# A minibinder against YwnA, swap by swap

The starting design is an 80-residue minibinder modelled against YwnA, a helix-turn-helix transcriptional regulator from Actinomycetes.

Target sequence: MSANSRMTVATHALTWMALVCPKRPDGIVTSDEIAASVNTNPVVIRRTLGGLRDAGLVVSQRGQGAGWRLAREPGAITLRDVYLAVEPDPLLALHASAPNRKCPVGRGIPPVLRGAYDRAEEAMKAELAAVTVADVLKETVA

Starting design: SEEERQEAIGDALADLFLERSDALGVERDFDADDESVEANEPEWIKKMFDAVENYFGDEVQVKFLNKLMAKKKKRKAARQ

Backbone model:
Amino acid sequence: MSANSRMTVATHALTWMALVCPKRPDGIVTSDEIAASVNTNPVVIRRTLGGLRDAGLVVSQRGQGAGWRLAREPGAITLRDVYLAVEPDPLLALHASAPNRKCPVGRGIPPVLRGAYDRAEEAMKAELAAVTVADVLKETVA
Amino acid sequence: SEEERQEAIGDALADLFLERSDALGVERDFDADDESVEANEPEWIKKMFDAVENYFGDEVQVKFLNKLMAKKKKRKAARQ
């Protein structure tokens, strides 16, 4: 299984919006414009923006001048927010099927590993929480 | 080559998607404007796109979507 780039694409989209939306009279940009910056298919961008909207990070506008705008200031959007919006599954999964409960290892290992995995994932999320889209933009264009 | 393999997988996935769509009587216009994502994505489409990305990776997903959009445009032109 290959690593996915959902987080990178979502962060790129938000960072581009942080740069460009303030330059627009209505703050609206299109998925085609974002797709051009990311260099990907615009369907990927629309699906990404849909997930970000569901998480409250962007707002869609319909009708004439349809497009997207930020729902929060770039300094109020952390990389943890983006991660939670685009990664619904745990970083590390337990067994696909329940292990053999008649074995003491099979019975005992799931809560031990869940605890260890939860701590590792929370540590990663804490590092992501320290970085905002505004920080990413500032470092990107410095 | 890996690029040729990824193109072939993307093409096959696009054909499978269109076969499923035809069987269910669901038509989608993936080259529509920014409103298309909200109203028109049945759960099976979302799951299939997610599965393609998760199992085959991002490059195959992009090739799949490019092929899908191209095949849909060709089918529209043929209906004229």

The binder presents a largely acidic face to a target surface rich in arginine. In a binder loop, Ala32 hydrogen-bonds through its backbone to target Arg46, and Asp34 bonds to target Ser31 and Trp68. Glu38, on the second helix, forms a salt bridge with target Arg62. On the third helix, Asp50 pairs with target Arg47 and Glu53 with target Arg6. The fourth helix sets Asp58 against target Ser5, and Leu65 and Asn66 around target Asn41.

All structures and outcomes here come from computer prediction, and none has been measured. Each round alters the working design, meaning the highest-ranked variant so far.

## Round 1: glutamate 38 to arginine

This swap in the second helix scores above the starting design and is carried forward. Glu38 loses its salt bridge to target Arg62, and Arg38 sits near the like charge of target Arg46, which hardly explains a gain. However, the pose also shifts. The backbone of binder Phe30 now bonds to target Arg46, and binder Asp33 takes over from Asp34 at target Ser31. The benefit may come from this reseating of the loop.

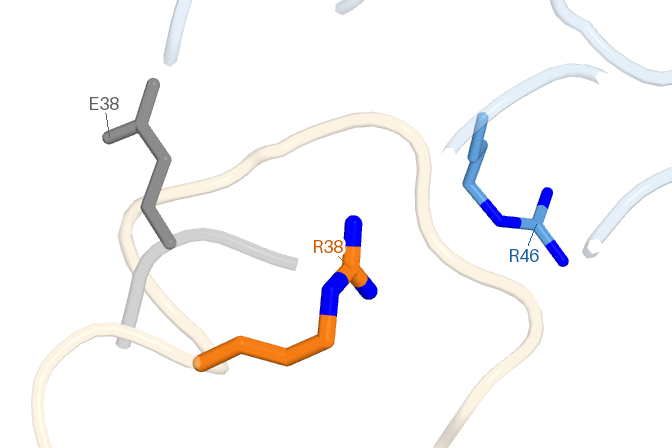
Glutamate 38 to arginine beside target Arg46, with the old binder laid onto the new pose, the old side chain in gray, the new in orange and the target in blue. In every panel, a dashed line is a polar contact in that particular model; a bond that most other predictions lack is treated as absent in the text.

## Round 2: aspartate 58 to threonine

Threonine here is expected to hurt badly. Asp58, on the fourth helix, hydrogen-bonds to both the backbone and side chain of target Ser5, whereas the variant cannot be placed reliably on the target. A neutral side chain that branches close to the backbone may be unable to reproduce that arrangement.

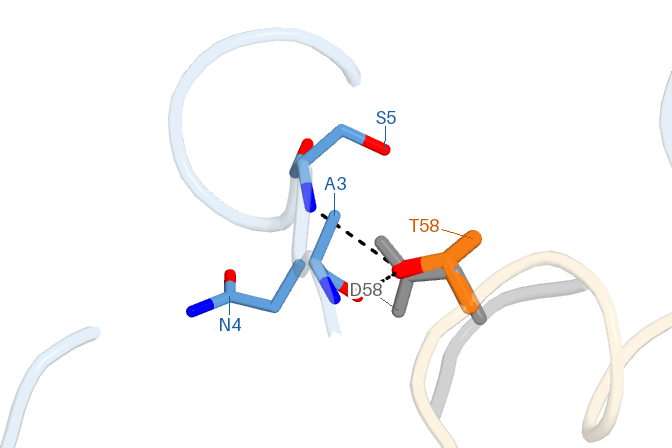
Aspartate 58 to threonine, with target Ala3, Asn4 and Ser5.

## Round 3: glutamate 59 to aspartate and methionine 69 to tryptophan

The modelled interaction gets much weaker with these fourth-helix swaps, and no dependable pose remains. Glu59 has no lasting target contact, and Met69 only grazes target Asn41, Pro42 and Val43. Tryptophan may be too bulky for that edge, while aspartate suits helices less well than glutamate. Either could contribute.

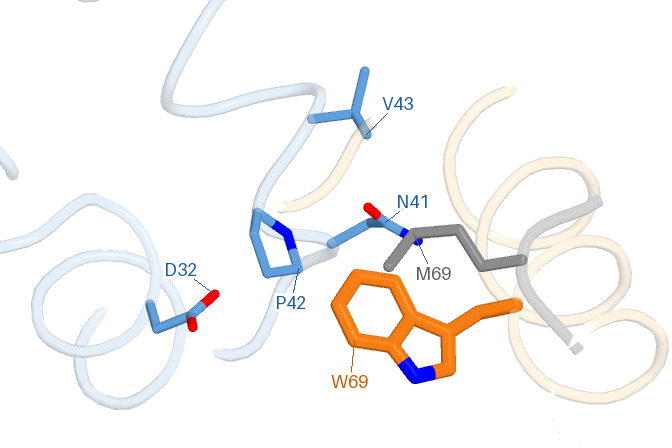
Methionine 69 to tryptophan, with target Asp32, Asn41, Pro42 and Val43.

## Round 4: leucine 65 to isoleucine and asparagine 66 to serine

This pair scores far below the working design, and the binder's placement becomes uncertain. Leu65 rests against target Asn41 and Val43, and Asn66 hydrogen-bonds to the same Asn41. Isoleucine branches earlier than leucine and serine is shorter than asparagine, so both could lose their fit despite keeping similar chemistry.

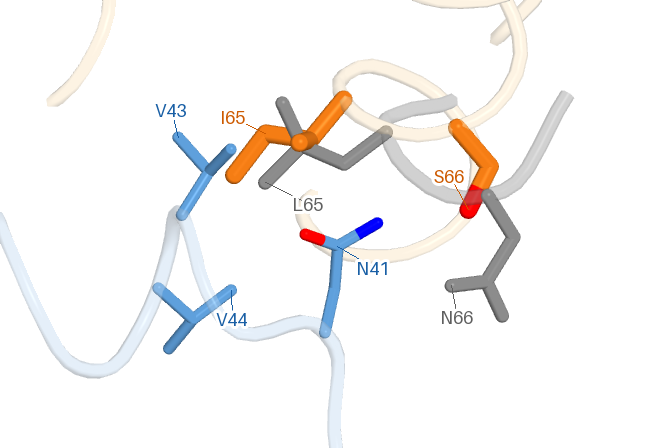
Leucine 65 to isoleucine and asparagine 66 to serine, with target Asn41, Val43 and Val44.

## Round 5: aspartate 50 to glutamate

Lengthening this third-helix acid is expected to hurt a great deal. Asp50 makes a salt bridge with target Arg47, but with Glu50 the prediction settles on no clear complex. Since the charge is unchanged, the result suggests that the position of the carboxylate matters.

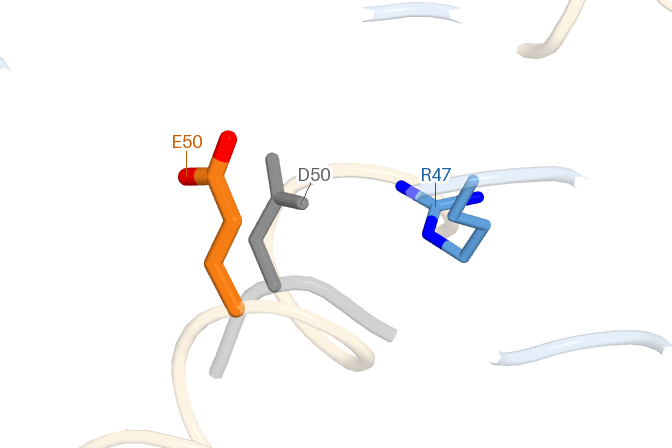
Aspartate 50 to glutamate, next to target Arg47.

## Round 6: leucine 65 to tryptophan and methionine 69 to tyrosine

With two aromatics on the fourth helix, the modelled interaction becomes far weaker. Leu65 lies against target Asn41 and Val43, with Met69 at the fringe of that patch, and the variant has no convincing pose. Large rings a helical turn apart may crowd a surface that accommodates leucine.

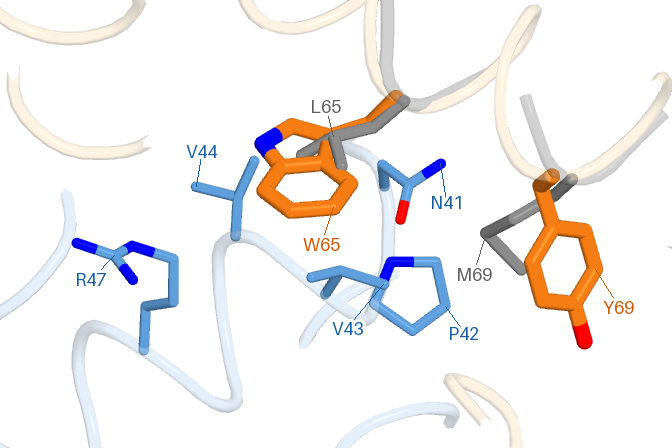
Leucine 65 to tryptophan and methionine 69 to tyrosine, with target Asn41, Pro42, Val43, Val44 and Arg47.

## Round 7: alanine 32 to leucine and valine 62 to glycine

The variant scores far below the working design and fails to dock with any certainty. In the working design, Ala32 in the loop only brushes target Arg46, as Val62 on the fourth helix does target Thr40, Asn41 and Val44. Such light contacts explain little, though leucine could crowd the loop and glycine could loosen the helix.

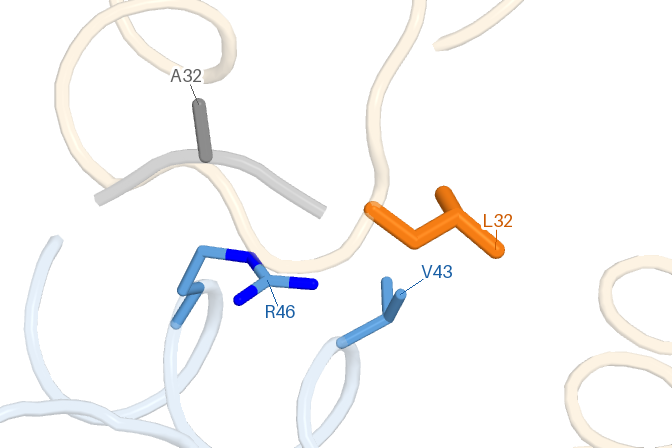
Alanine 32 to leucine near target Val43 and Arg46, with the variant laid onto the earlier design's pose.

## Round 8: asparagine 66 to lysine

This swap alone makes the modelled interaction much weaker. Asn66 hydrogen-bonds to target Asn41, and with lysine the pose can no longer be trusted. A compact amide both donates and accepts hydrogen bonds, a role that a long, positively charged donor probably fills poorly.

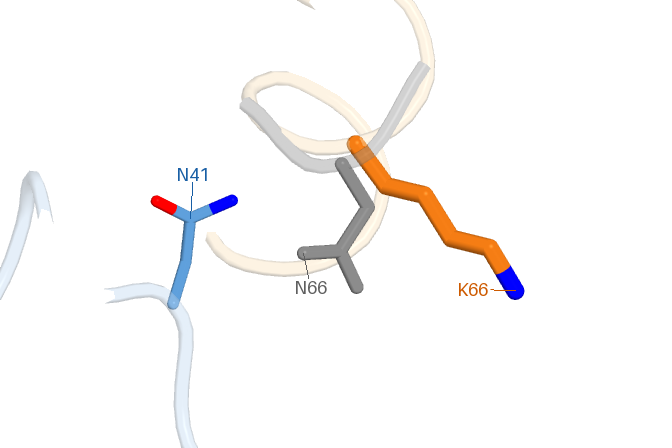
Asparagine 66 to lysine, beside target Asn41.

## Round 9: lysine 46 to tryptophan and valine 62 to tyrosine

Together these swaps are expected to hurt severely, leaving the placement unresolved. Binder Lys46, on the third helix, just reaches target Arg47, while Val62 skims target Thr40, Asn41 and Val44. A light contact need not mean there is room for a ring, and crowding at either position is plausible.

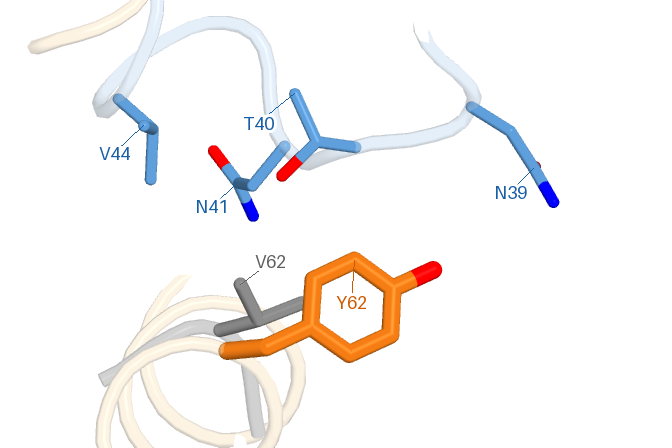
Valine 62 to tyrosine, with target Asn39, Thr40, Asn41 and Val44.

## Round 10: phenylalanine 30 to leucine and glutamate 53 to arginine

This combination scores far below the working design, with no reliable pose. Glu53, on the third helix, forms salt bridges with target Arg6 and Arg47, so arginine would put a positive charge beside both. Phe30 in the loop bonds to target Arg46 through its backbone, which leucine could in principle also do. Repulsion is the likelier cause, but neither swap is tested alone.

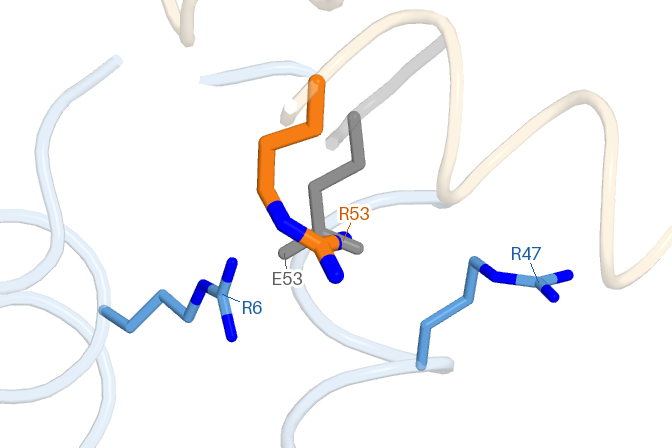
Glutamate 53 to arginine, with target Arg6 and Arg47.

## Round 11: glutamate 35 to glycine and alanine 39 to glutamate

The modelled interaction gets stronger, and both swaps enter the working design. In the loop, Glu35 lies against target Trp68, pairs with Arg53 and hydrogen-bonds to Ser60. Gly35 instead bonds to that Arg53 through its backbone. On the second helix, where Ala39 has no steady partner, Glu39 forms salt bridges with target Arg53 and Arg62.

Nearby, binder Asp33 and Asp34 gain backbone hydrogen bonds to target Gly67 and Ser60 respectively, and binder Phe30 meets target Val43. In effect an acid moves from loop to helix, which may free the loop to settle while keeping the arginines paired. The credit belongs to the pair.

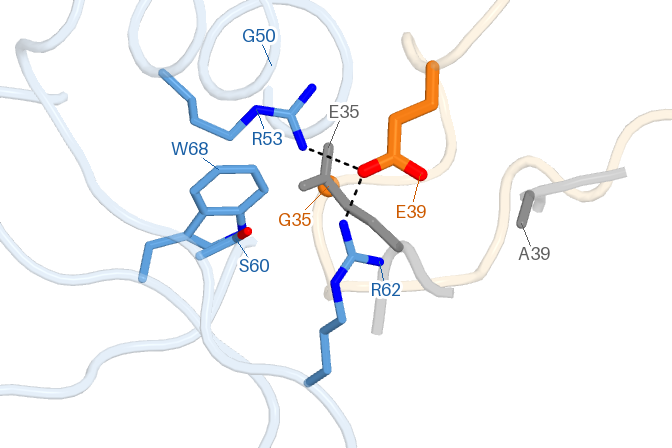
Glutamate 35 to glycine and alanine 39 to glutamate, with target Gly50, Arg53, Ser60, Arg62 and Trp68.

## Round 12: lysine 72 to alanine

Trimming this fourth-helix side chain is expected to hurt, so the working design keeps its lysine. Neither residue touches the target consistently, and the contacts leave the result unexplained.

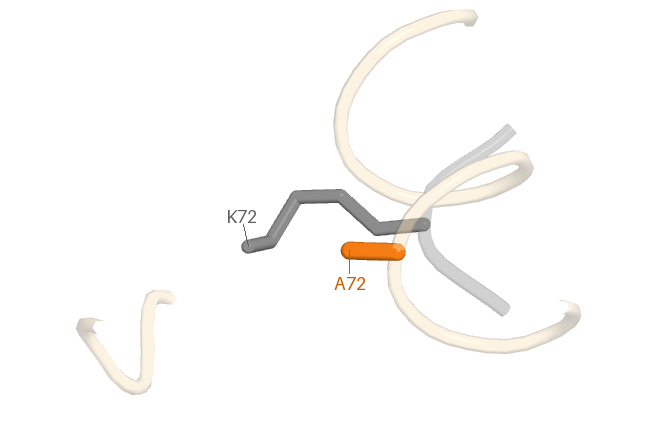
Lysine 72 to alanine, with no target residue close enough to draw.

## Round 13: asparagine 54 to leucine and aspartate 58 to serine

These swaps score below the working design. Asn54, on the third helix, hydrogen-bonds to target Asn4 and Arg6, whereas Leu54 leans on target Met1 and makes a backbone bond with target Ser2. Ser58 scarcely reaches target Ser5, losing the hydrogen bond made by aspartate, and binder Gln61 comes away from target Val44. The new contacts apparently do not repay those lost.

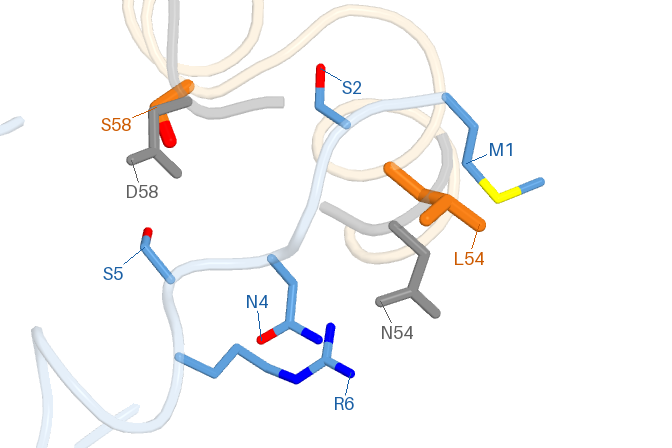
Asparagine 54 to leucine and aspartate 58 to serine, with target Met1, Ser2, Asn4, Ser5 and Arg6.

## Round 14: asparagine 66 to aspartate

An acid here leaves the modelled interaction far weaker and the pose in doubt. Aspartate has nearly the shape of Asn66 but adds a charge and cannot donate a side-chain hydrogen bond to target Asn41. Taken with the lysine result, this suggests that the site prefers a neutral amide to either charge.

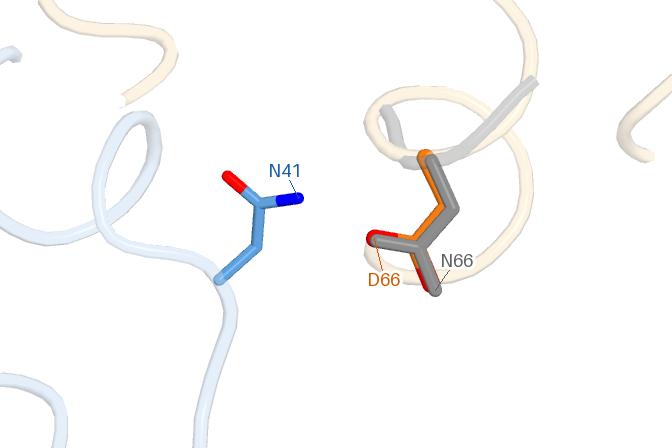
Asparagine 66 to aspartate beside target Asn41, with the variant laid onto the earlier design's pose.

## Round 15: leucine 65 to isoleucine and methionine 69 to isoleucine

The two isoleucines are expected to hurt considerably. Leu65 spans target Asn41, Val43 and Val44, while Ile65 reaches only Val43. Position 69 touches that valine before and after. Binder Gln61 also loses target Val44, although binder Glu53 picks up target Asn4. Reduced packing at position 65 would fit round 4 too, but both rounds include a second swap.

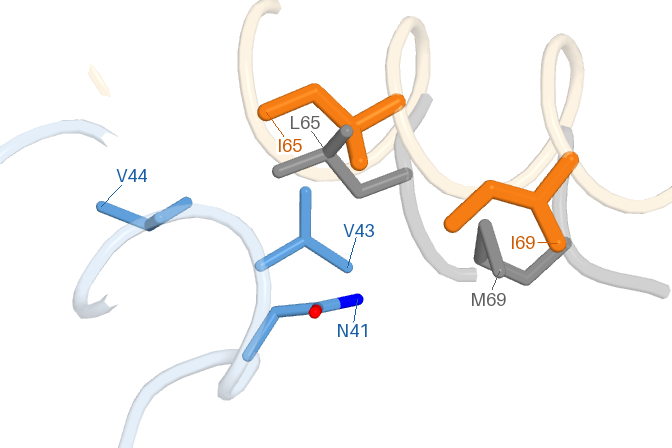
Leucine 65 to isoleucine and methionine 69 to isoleucine, with target Asn41, Val43 and Val44.

## Round 16: arginine 38 to glutamate and lysine 72 to alanine

This pair scores far above the working design, and both swaps are kept. Arg38 rests on target Arg47 and Gly50 and bonds to the Arg47 backbone, at the price of bringing like charges together. Glu38 instead lies against target Arg46 in a salt bridge. Binder Asp50 and Glu53 regain salt bridges with target Arg47, and binder Ala32 its backbone bond to target Arg46. Some contacts go, including a salt bridge from binder Asp34 to target Arg62.

Ala72 still has no steady contact and scores lower on its own, so Glu38 probably drives the gain. Round 1 favors the opposite swap, but there the glutamate pairs with target Arg62. Its value seems to depend on its neighbours, which now include Gly35 and Glu39.

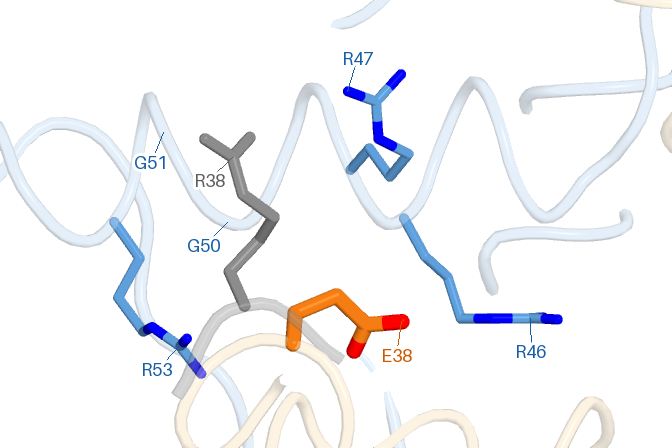
Arginine 38 to glutamate, with target Arg46, Arg47, Gly50, Gly51 and Arg53.

## Round 17: aspartate 33 to glutamine and glycine 35 to leucine

The modelled interaction gets much weaker with these loop swaps. Asp33 hydrogen-bonds to target Ser31, Trp68 and Gly67, a network that Gln33 trades for a bond to target Asp32. Leu35 touches target Ala66 but lacks glycine's backbone bond to target Arg53. Between them, binder Asp34 loses target Ser60 and Arg62. The larger side chains probably unseat the loop, though their shares cannot be separated.

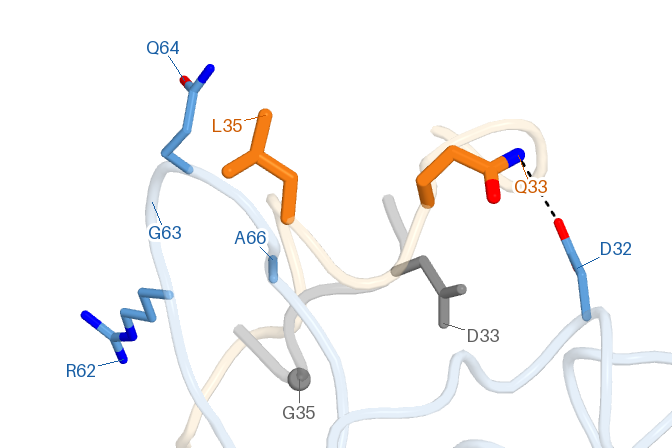
Aspartate 33 to glutamine and glycine 35 to leucine near target Asp32, Arg62, Gly63, Gln64 and Ala66, with the old binder laid onto the new pose.

## The final design

The best design overall comes from round 16. It scores far above the start, and its interface is predicted with confidence. Its net swaps are glutamate 35 to glycine, alanine 39 to glutamate and lysine 72 to alanine, with position 38 back at glutamate.

Final sequence: SEEERQEAIGDALADLFLERSDALGVERDFDADDGSVEENEPEWIKKMFDAVENYFGDEVQVKFLNKLMAKAKKRKAARQ

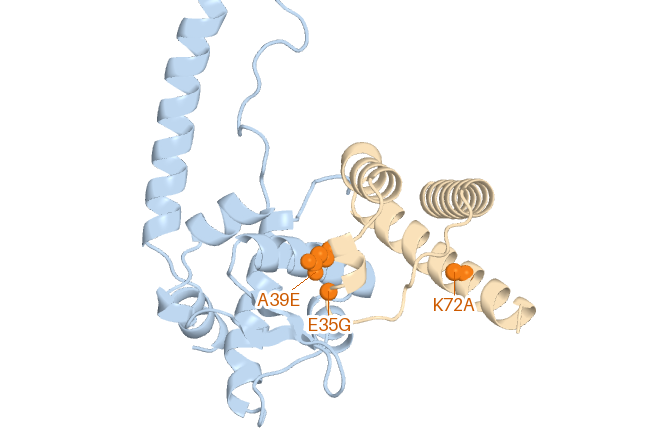
The whole final complex, with the target in pale blue, the binder in pale orange and side chains that differ from the start as orange spheres.

## What YwnA wants from a binder

The predictions favor well-placed acids facing the target's arginines: binder Glu38 at Arg46, Glu39 at Arg62, Asp50 at Arg47, and Glu53 at both Arg6 and Arg47. In the binder loop they favor Asp33 against target Ser31 and Trp68, and Gly35 in combination with Glu39, with the backbone supplying much of the hydrogen bonding.

Along the helices, the preferred design keeps polar Asn54 and Asp58 facing target Arg6 and Ser5. It uses Leu65 to cover target Asn41 and Val43, and the neutral amide of Asn66 to bond with that Asn41.

Single swaps argue against glutamate at binder position 50, threonine at 58 and either charge at 66. With less certain attribution, paired swaps argue against arginine at 53, isoleucine at 65, larger residues at 32, 33 and 35, and aromatic rings at 46, 62, 65 and 69. Even where a swap preserves charge or hydrophobicity, the predictions tend to favor keeping the length and shape of a side chain that already fits.